Designing an antibody Fv against a cyanobacterial aldolase

How does an antibody grip a surface where carboxylates sit beside exposed hydrophobic side chains? Acidic groups are costly to take out of water unless they find partners, while nonpolar patches favor close cover. That is the problem at this site on keto-hydroxyglutarate-aldolase/keto-deoxy-phosphogluconate aldolase from Cyanophyceae, whose sequence here may represent a single domain.

Target: MSNVQVSICIDDAHLSQIEQIAQKLQSSGMKVTQTLANIGIINGSISSEQLNHIAQIEGVETVERQQTYQLNPPSSHIQ

Starting Fv: VH: QVQLQQSDAELVKPGASVKISCKASGYNFTVYALHWVKQKPEQGLEWIGYIDPSDGSTKYNEKFKGKATLTADKSSSTAYMQLNSLTSEDSAVYFCKMGRFKYWGQGTTLTVSS VL: DIVMTQSQKFMSTSLGNRVSVTCKASQNVEQAVAWFQQKPGQSPKTLIYSANYRASGVPDRFTGSGSGTDFTLTINNVQSEDLAEYFCQQFYSTPRTFGGGTKLEIK

Predicted structure:
Amino acid sequence: MSNVQVSICIDDAHLSQIEQIAQKLQSSGMKVTQTLANIGIINGSISSEQLNHIAQIEGVETVERQQTYQLNPPSSHIQ
Amino acid sequence: QVQLQQSDAELVKPGASVKISCKASGYNFTVYALHWVKQKPEQGLEWIGYIDPSDGSTKYNEKFKGKATLTADKSSSTAYMQLNSLTSEDSAVYFCKMGRFKYWGQGTTLTVSS
Amino acid sequence: DIVMTQSQKFMSTSLGNRVSVTCKASQNVEQAVAWFQQKPGQSPKTLIYSANYRASGVPDRFTGSGSGTDFTLTINNVQSEDLAEYFCQQFYSTPRTFGGGTKLEIK
């Protein structure tokens, strides 16, 4: 169980309700770090176990998680 | 499984009107905006507008006001786009899509020829 | 209207290379940019939204970056199935506008 960074897209038909949707996301355990109300984006972090639940909230179009990547190859150490 | 099934290709004469359909299945049709996008060969994409199927409200790209009319029928889960006063500039592939980024129809090719 | 400019209409590369597709907005659009892939004869598919969030099911070799006016889609380790046209789109203001597209060829 770990928290993941997520971006929540709010459907265009629900933009006027974005603050209510953000409150529902917070109640579901999401730490909301940014709400871009004009463009319908809510950013934050949540437990990976809650992803399916928040995807079912009315007005949520997509729940996308930031993908992990590897930056430092193990064999390239500099002393 | 979300599906947006668009009506068949159309060949029409200049000055006519056409009505393109987009039948939705696999989700609650009234919850999400349905968008329309125009793509001409060798040109980019143009956003036409969207309709909120729950109440029929619309938002249009100003360029398409008077050209396009968006409607929706909740009972059949079908959205429509009517294009009026057709010219060769209206020849394109037209897509419907559910939401801003997610599900696209297969496209409807419109050919306007004399 | 906000103009989205993709200055490269065509790009050619080899398998395994890294390519960058650029997009410039005519004004500040914050992070409200999406990237789409359209393979020949297909509908567009969303790759990236909000500048750097990868859509579900998109390989991690696709990354997005930028904010404000300058945006980049980077494809690492290019594969043969990446033969497509790539479009940026701003959704900061109405009308939503697309870039002119960049066709990627793989030799």

All structures and outcomes here are computed predictions, and no affinity has been measured. Numbering runs sequentially along each chain rather than following an antibody scheme. Binder residues carry VH or VL, and unprefixed residues belong to the target.

At the start, VH faces the D11–H14 loop and the strand residues C9, E61 and T62. VL covers I39, S7 and E64. Each candidate is built on and compared with the reference, meaning the best design so far.

Candidate 1. Relative to the starting reference, VH V31->G is predicted to make the Fv a better binder. The CDR-H1 valine has a backbone hydrogen bond to H14, whereas glycine only grazes D11 and H14. Elsewhere, VL Y49 gains a hydrogen bond to T62. Glycine's flexibility may let the interface settle differently, since the local contacts alone don't explain the gain. This becomes the reference.

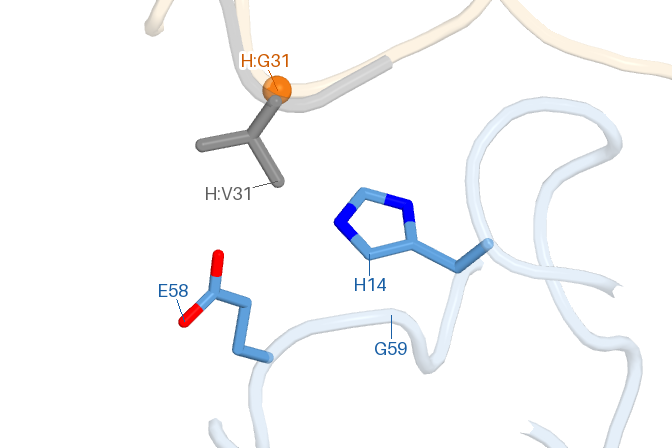
VH V31->G near target H14, E58 and G59, with the old side chain gray, the new one orange and target residues blue. Dashes in these pictures mark polar contacts in a single prediction; some don't hold up in repeat predictions, and the text doesn't count them.

Candidate 2. Introduced into the reference, VH D52->E produces a predicted loss in binding. Both acids pack against A13 from CDR-H2, so the contacts give no clear reason. Perhaps the longer carboxylate fits poorly beside an already acidic loop. The mutation is dropped.

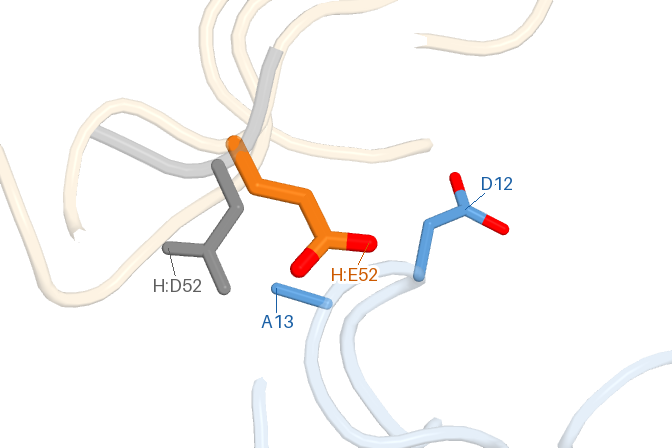
VH D52->E beside target D12 and A13.

Candidate 3. The VH A33->L variant is expected to bind far less tightly than the reference. The CDR-H1 alanine lies close enough to hydrogen-bond to D11 through its backbone, and with leucine no reliable complex is modelled. The likely inference is that a bulky side chain has no room here. Alanine stays.

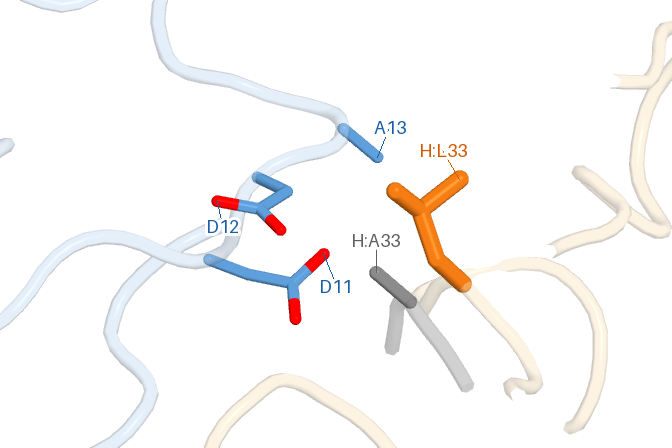
VH A33->L with target D11, D12 and A13.

Candidate 4. With VH D52->S, VL Y49->R and VL S93->G together, there is reason to expect stronger binding. The framework residue VL Y49 hydrogen-bonds to T62 and the backbones of S7 and E64. Arginine trades those bonds for a salt bridge with E64, while packing against T62 and E64. VH S52 keeps the A13 contact with no negative charge, and position VL 93 makes no lasting contact either way.

Nearby, VH A33 now packs against D12 and A13, and VL Y92 against I39. VH R100 loses its bonds to the I10 and G40 backbones, and VH K102 leaves T62. Better charge matching is plausible, but no single mutation can be credited. All three enter the reference.

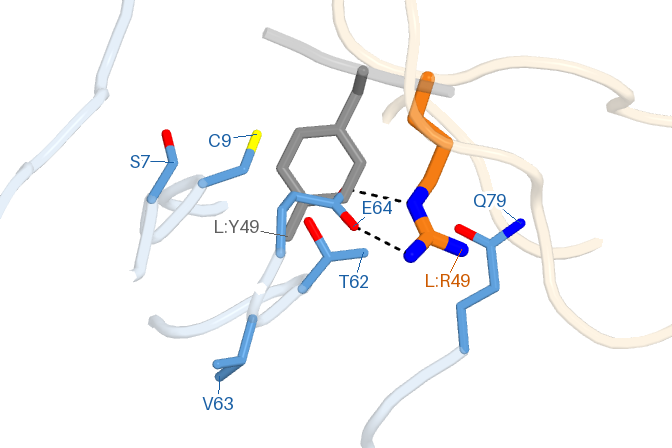
VL Y49->R among target S7, C9, T62, V63 and E64.

Candidate 5. Combining VH H35->R, VH R100->L and VL Y92->N is predicted to impair binding severely. In the reference, VH H35 hydrogen-bonds to D12, VH R100 forms a salt bridge with it, and VL Y92 covers I39. The variant yields no trustworthy docked structure. Disturbing two partners of D12 is a likely cause, though the effects cannot be separated. None is kept.

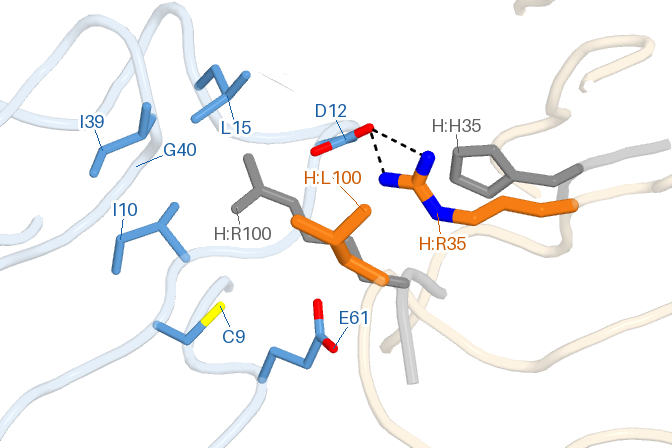
VH R100->L and VH H35->R with target C9, I10, D12, I39 and E61.

Candidate 6. Compared with the reference, VL R96->V gives a poorer predicted binder. The CDR-L3 arginine forms a salt bridge with D12, while valine has no persistent target contact. VH A33 and VH S52 also lose their packing on that loop. VH R100 regains its bonds to I10 and G40, but these apparently cannot make up the loss. Arginine stays.

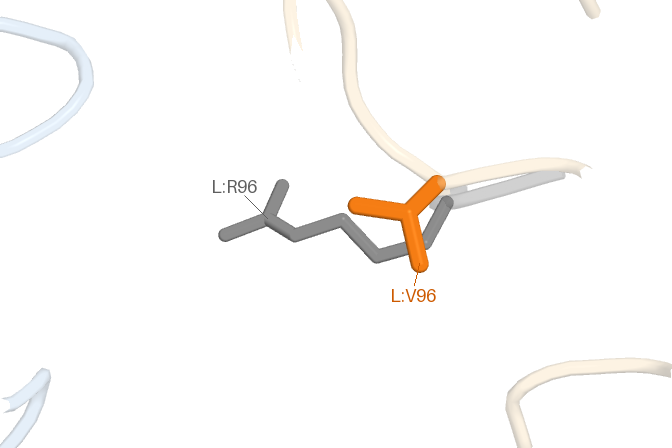
VL R96->V, with the old binder overlaid on the new pose and no target residue near enough to draw.

Candidate 7. Adding VH G31->P, VH F101->I and VL R49->D produces a large predicted loss in binding. VL D49 hydrogen-bonds to T62 but puts a negative charge beside E64, replacing the salt bridge. VH I101 packs against T62 instead of C9, and VH P31 contacts H14 and E58. The binder shifts, and VH Y32 moves from E61 to G59. Charge repulsion is the obvious suspect, but any of the three may contribute. The reference stands.

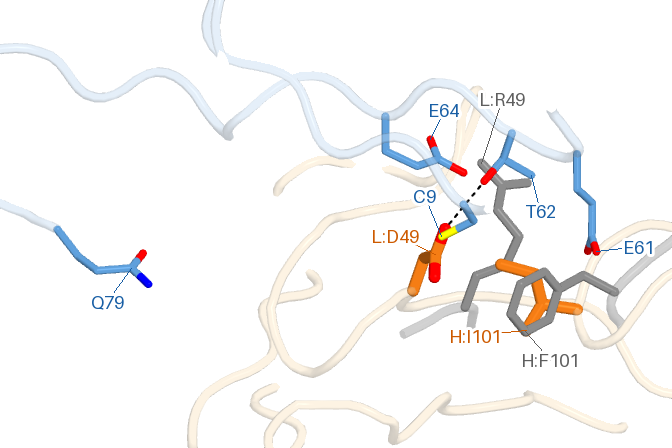
VL R49->D and VH F101->I near target C9, E61, T62 and E64.

Candidate 8. The VH R100->H variant is expected to bind much less tightly. Histidine in this CDR-H3 position still packs against C9 and E61, keeps the backbone bond to E61 and adds one to the I10 backbone. However, the D12 salt bridge and the bond to the I39 backbone disappear. A shorter, mostly neutral side chain apparently cannot do arginine's job, and it is discarded.

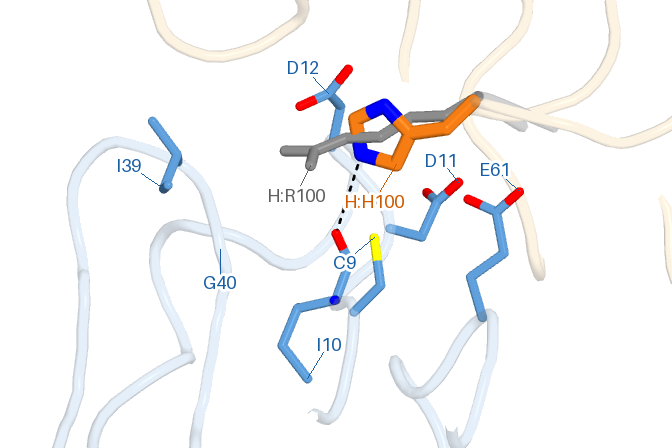
VH R100->H among target C9, I10, D12, I39 and E61.

Candidate 9. For VL Y53->I, the expectation is weaker binding. Both residues pack against E64 from CDR-L2, and VH R100 regains its bond to I10, so the contacts don't account for the loss. A flat ring may cover this strand better than a branched chain. Tyrosine stays.

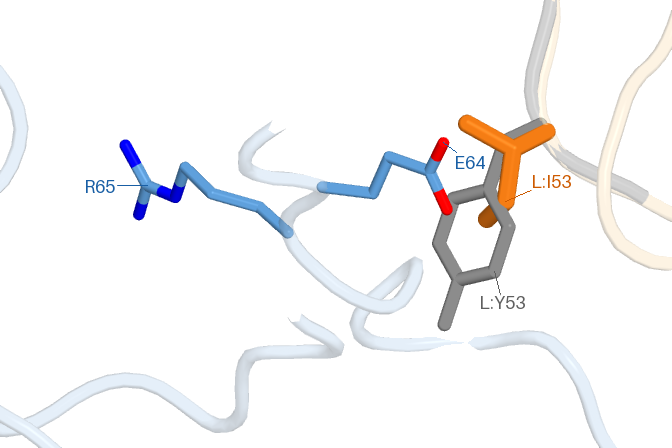
VL Y53->I beside target E64 and R65, with the old binder overlaid on the new pose.

Candidate 10. VH G99->K is predicted to impair binding badly. This CDR-H3 glycine only brushes D11 and E61, which might seem to invite a cation. Lysine packs against E61 and bonds to its backbone, but forms no salt bridge. Meanwhile, VH Y32 loses its packing on E61, VH K102 its bond to that backbone, and VH R100 its packing on D12. The added side chain seems to crowd its neighbors, so glycine stays.

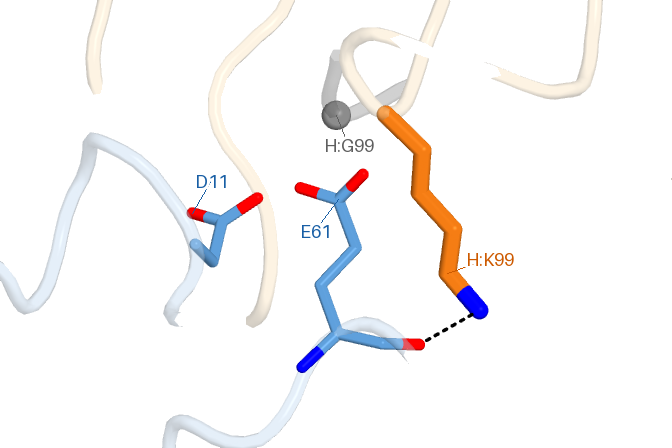
VH G99->K with target D11 and E61.

Candidate 11. Relative to the reference, VH R100->F makes a far poorer binder in the prediction. Of arginine's contacts, only the backbone bond to E61 survives, and VH A33 and VH S52 lose their packing on the D12–A13 loop. Together with the histidine result, this suggests that the position needs reach, charge and hydrogen-bond donors more than bulk. The mutation is dropped.

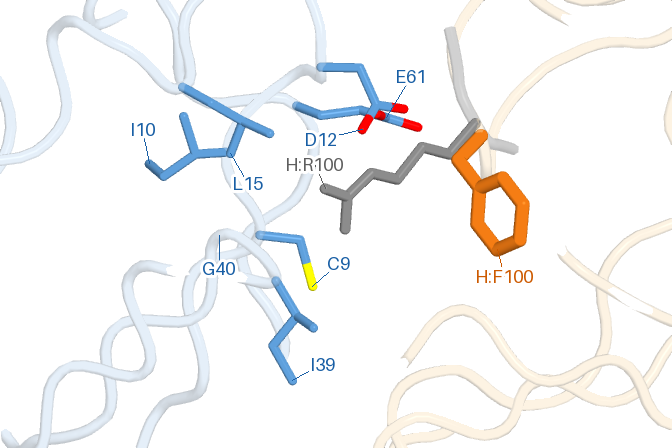
VH R100->F among target C9, I10, D12, I39 and E61.

Candidate 12. Introduced together, VH Y32->D, VH S52->T and VL F91->H produce a large predicted loss in binding. The original residues lie against D11 and E61, against A13, and lightly against I39, respectively. No dependable binding mode emerges for the variant. An aspartate facing two acids looks unfavorable, although its effect is not isolated. The reference is unchanged.

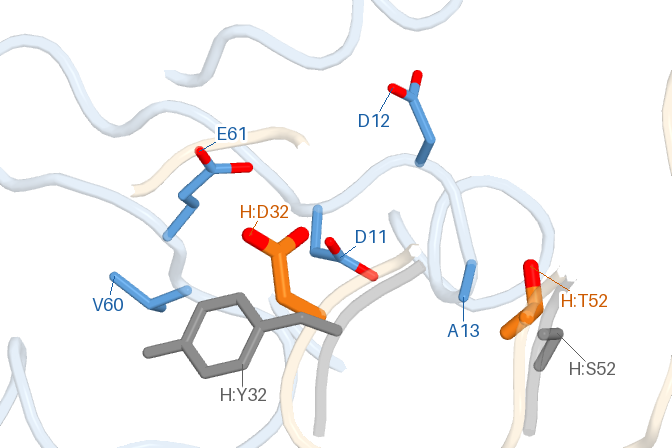
VH Y32->D and VH S52->T, overlaid on the earlier design's pose near target D11, D12, A13, V60 and E61.

Candidate 13. The VL Y53->K variant is expected to bind less tightly. Lysine packs against E64 as tyrosine does, without forming a salt bridge. As with isoleucine, the contacts leave the result unexplained, but both outcomes fit a preference for the ring. Tyrosine is retained.

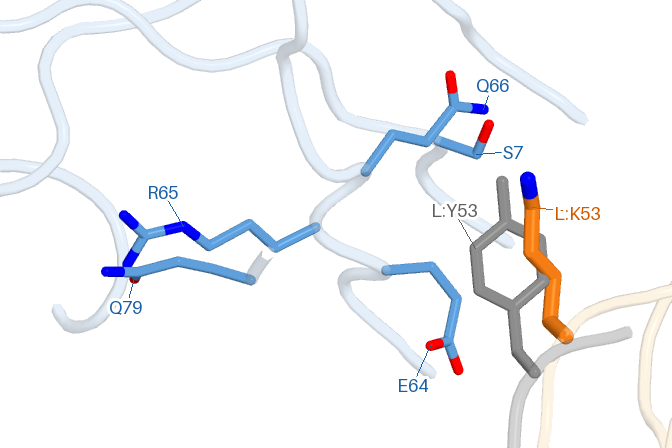
VL Y53->K near target S7, E64, R65 and Q66.

Candidate 14. With VH S52->I, VH F101->W and VL S56->D, there is reason to expect weaker binding. Isoleucine keeps the A13 contact, tryptophan adds T62 to the packing on C9, and position VL 56 stays clear of the target. VL Q31 reaches I41 and VL Y53 reaches S7, but VH A33 loses its packing on D12 and A13. The larger residues may push that loop away, though the cause is unresolved. None is carried forward.

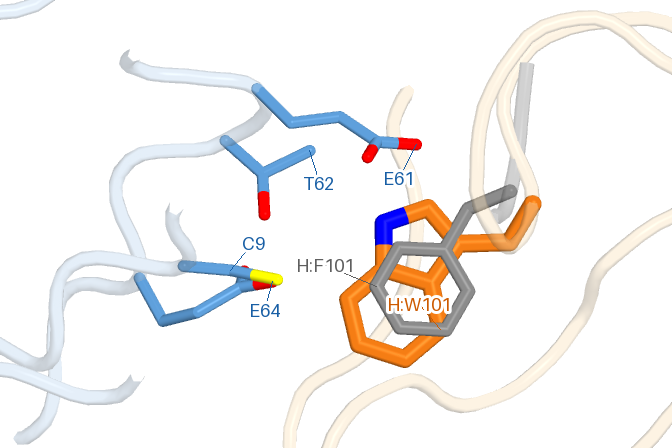
VH F101->W with target C9, E61, T62 and E64.

Candidate 15. VL P95->S is predicted to improve binding. Neither residue makes a lasting target contact, but VL E30 now packs against I39, VL Y92 hydrogen-bonds to N38, and VL Y53 reaches S7. Removing proline's constraint may let CDR-L3 settle against the N38–I39 loop. This becomes the reference.

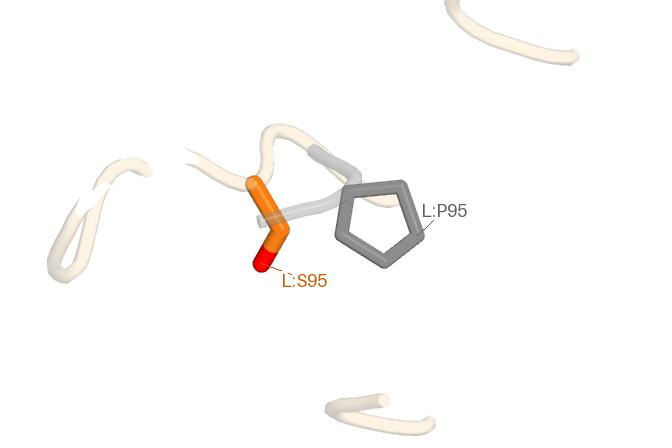
VL P95->S, with no target residue near enough to draw.

The best design overall is candidate 15, carrying VH V31->G and D52->S with VL Y49->R, S93->G and P95->S. Its interface is modelled with confidence, and it is predicted to bind far better than the start.

Final Fv: VH: QVQLQQSDAELVKPGASVKISCKASGYNFTGYALHWVKQKPEQGLEWIGYISPSDGSTKYNEKFKGKATLTADKSSSTAYMQLNSLTSEDSAVYFCKMGRFKYWGQGTTLTVSS VL: DIVMTQSQKFMSTSLGNRVSVTCKASQNVEQAVAWFQQKPGQSPKTLIRSANYRASGVPDRFTGSGSGTDFTLTINNVQSEDLAEYFCQQFYGTSRTFGGGTKLEIK

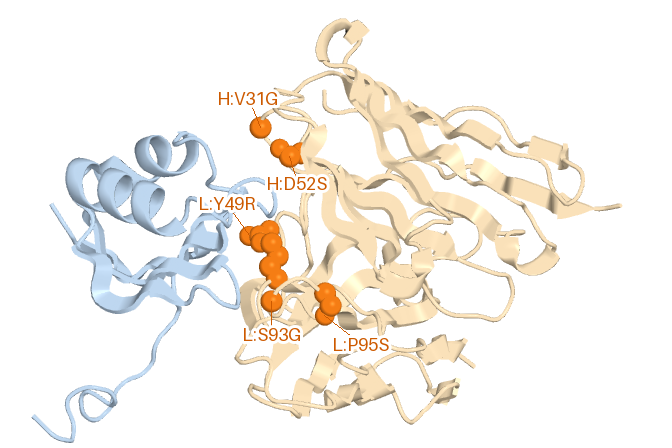
The final complex, with the target pale blue, the binder pale orange and side chains that differ from the start as orange spheres.

So what does this target want? The predictions favor surrounding D12 with arginines at VH 100 and VL 96, supported by hydrogen bonds from VH H35 and VH Y50. Aromatic residues supply cover: VH Y32 on D11 and E61, VH F101 on C9, VL Y53 around E64, and VL Y92 on N38 and I39. Arginine at VL 49 and serine at VH 52 suit their surroundings, although they are only tested as part of a group.

The predictions also favor small residues at VH 31, 33 and 99, and serine over proline at VL 95. They argue against removing the arginines that meet D12, replacing the VL 53 ring or, less certainly, placing acids beside the target's own. Positive charge is no general cure, since neither lysine tried finds a salt bridge and both are predicted to weaken binding.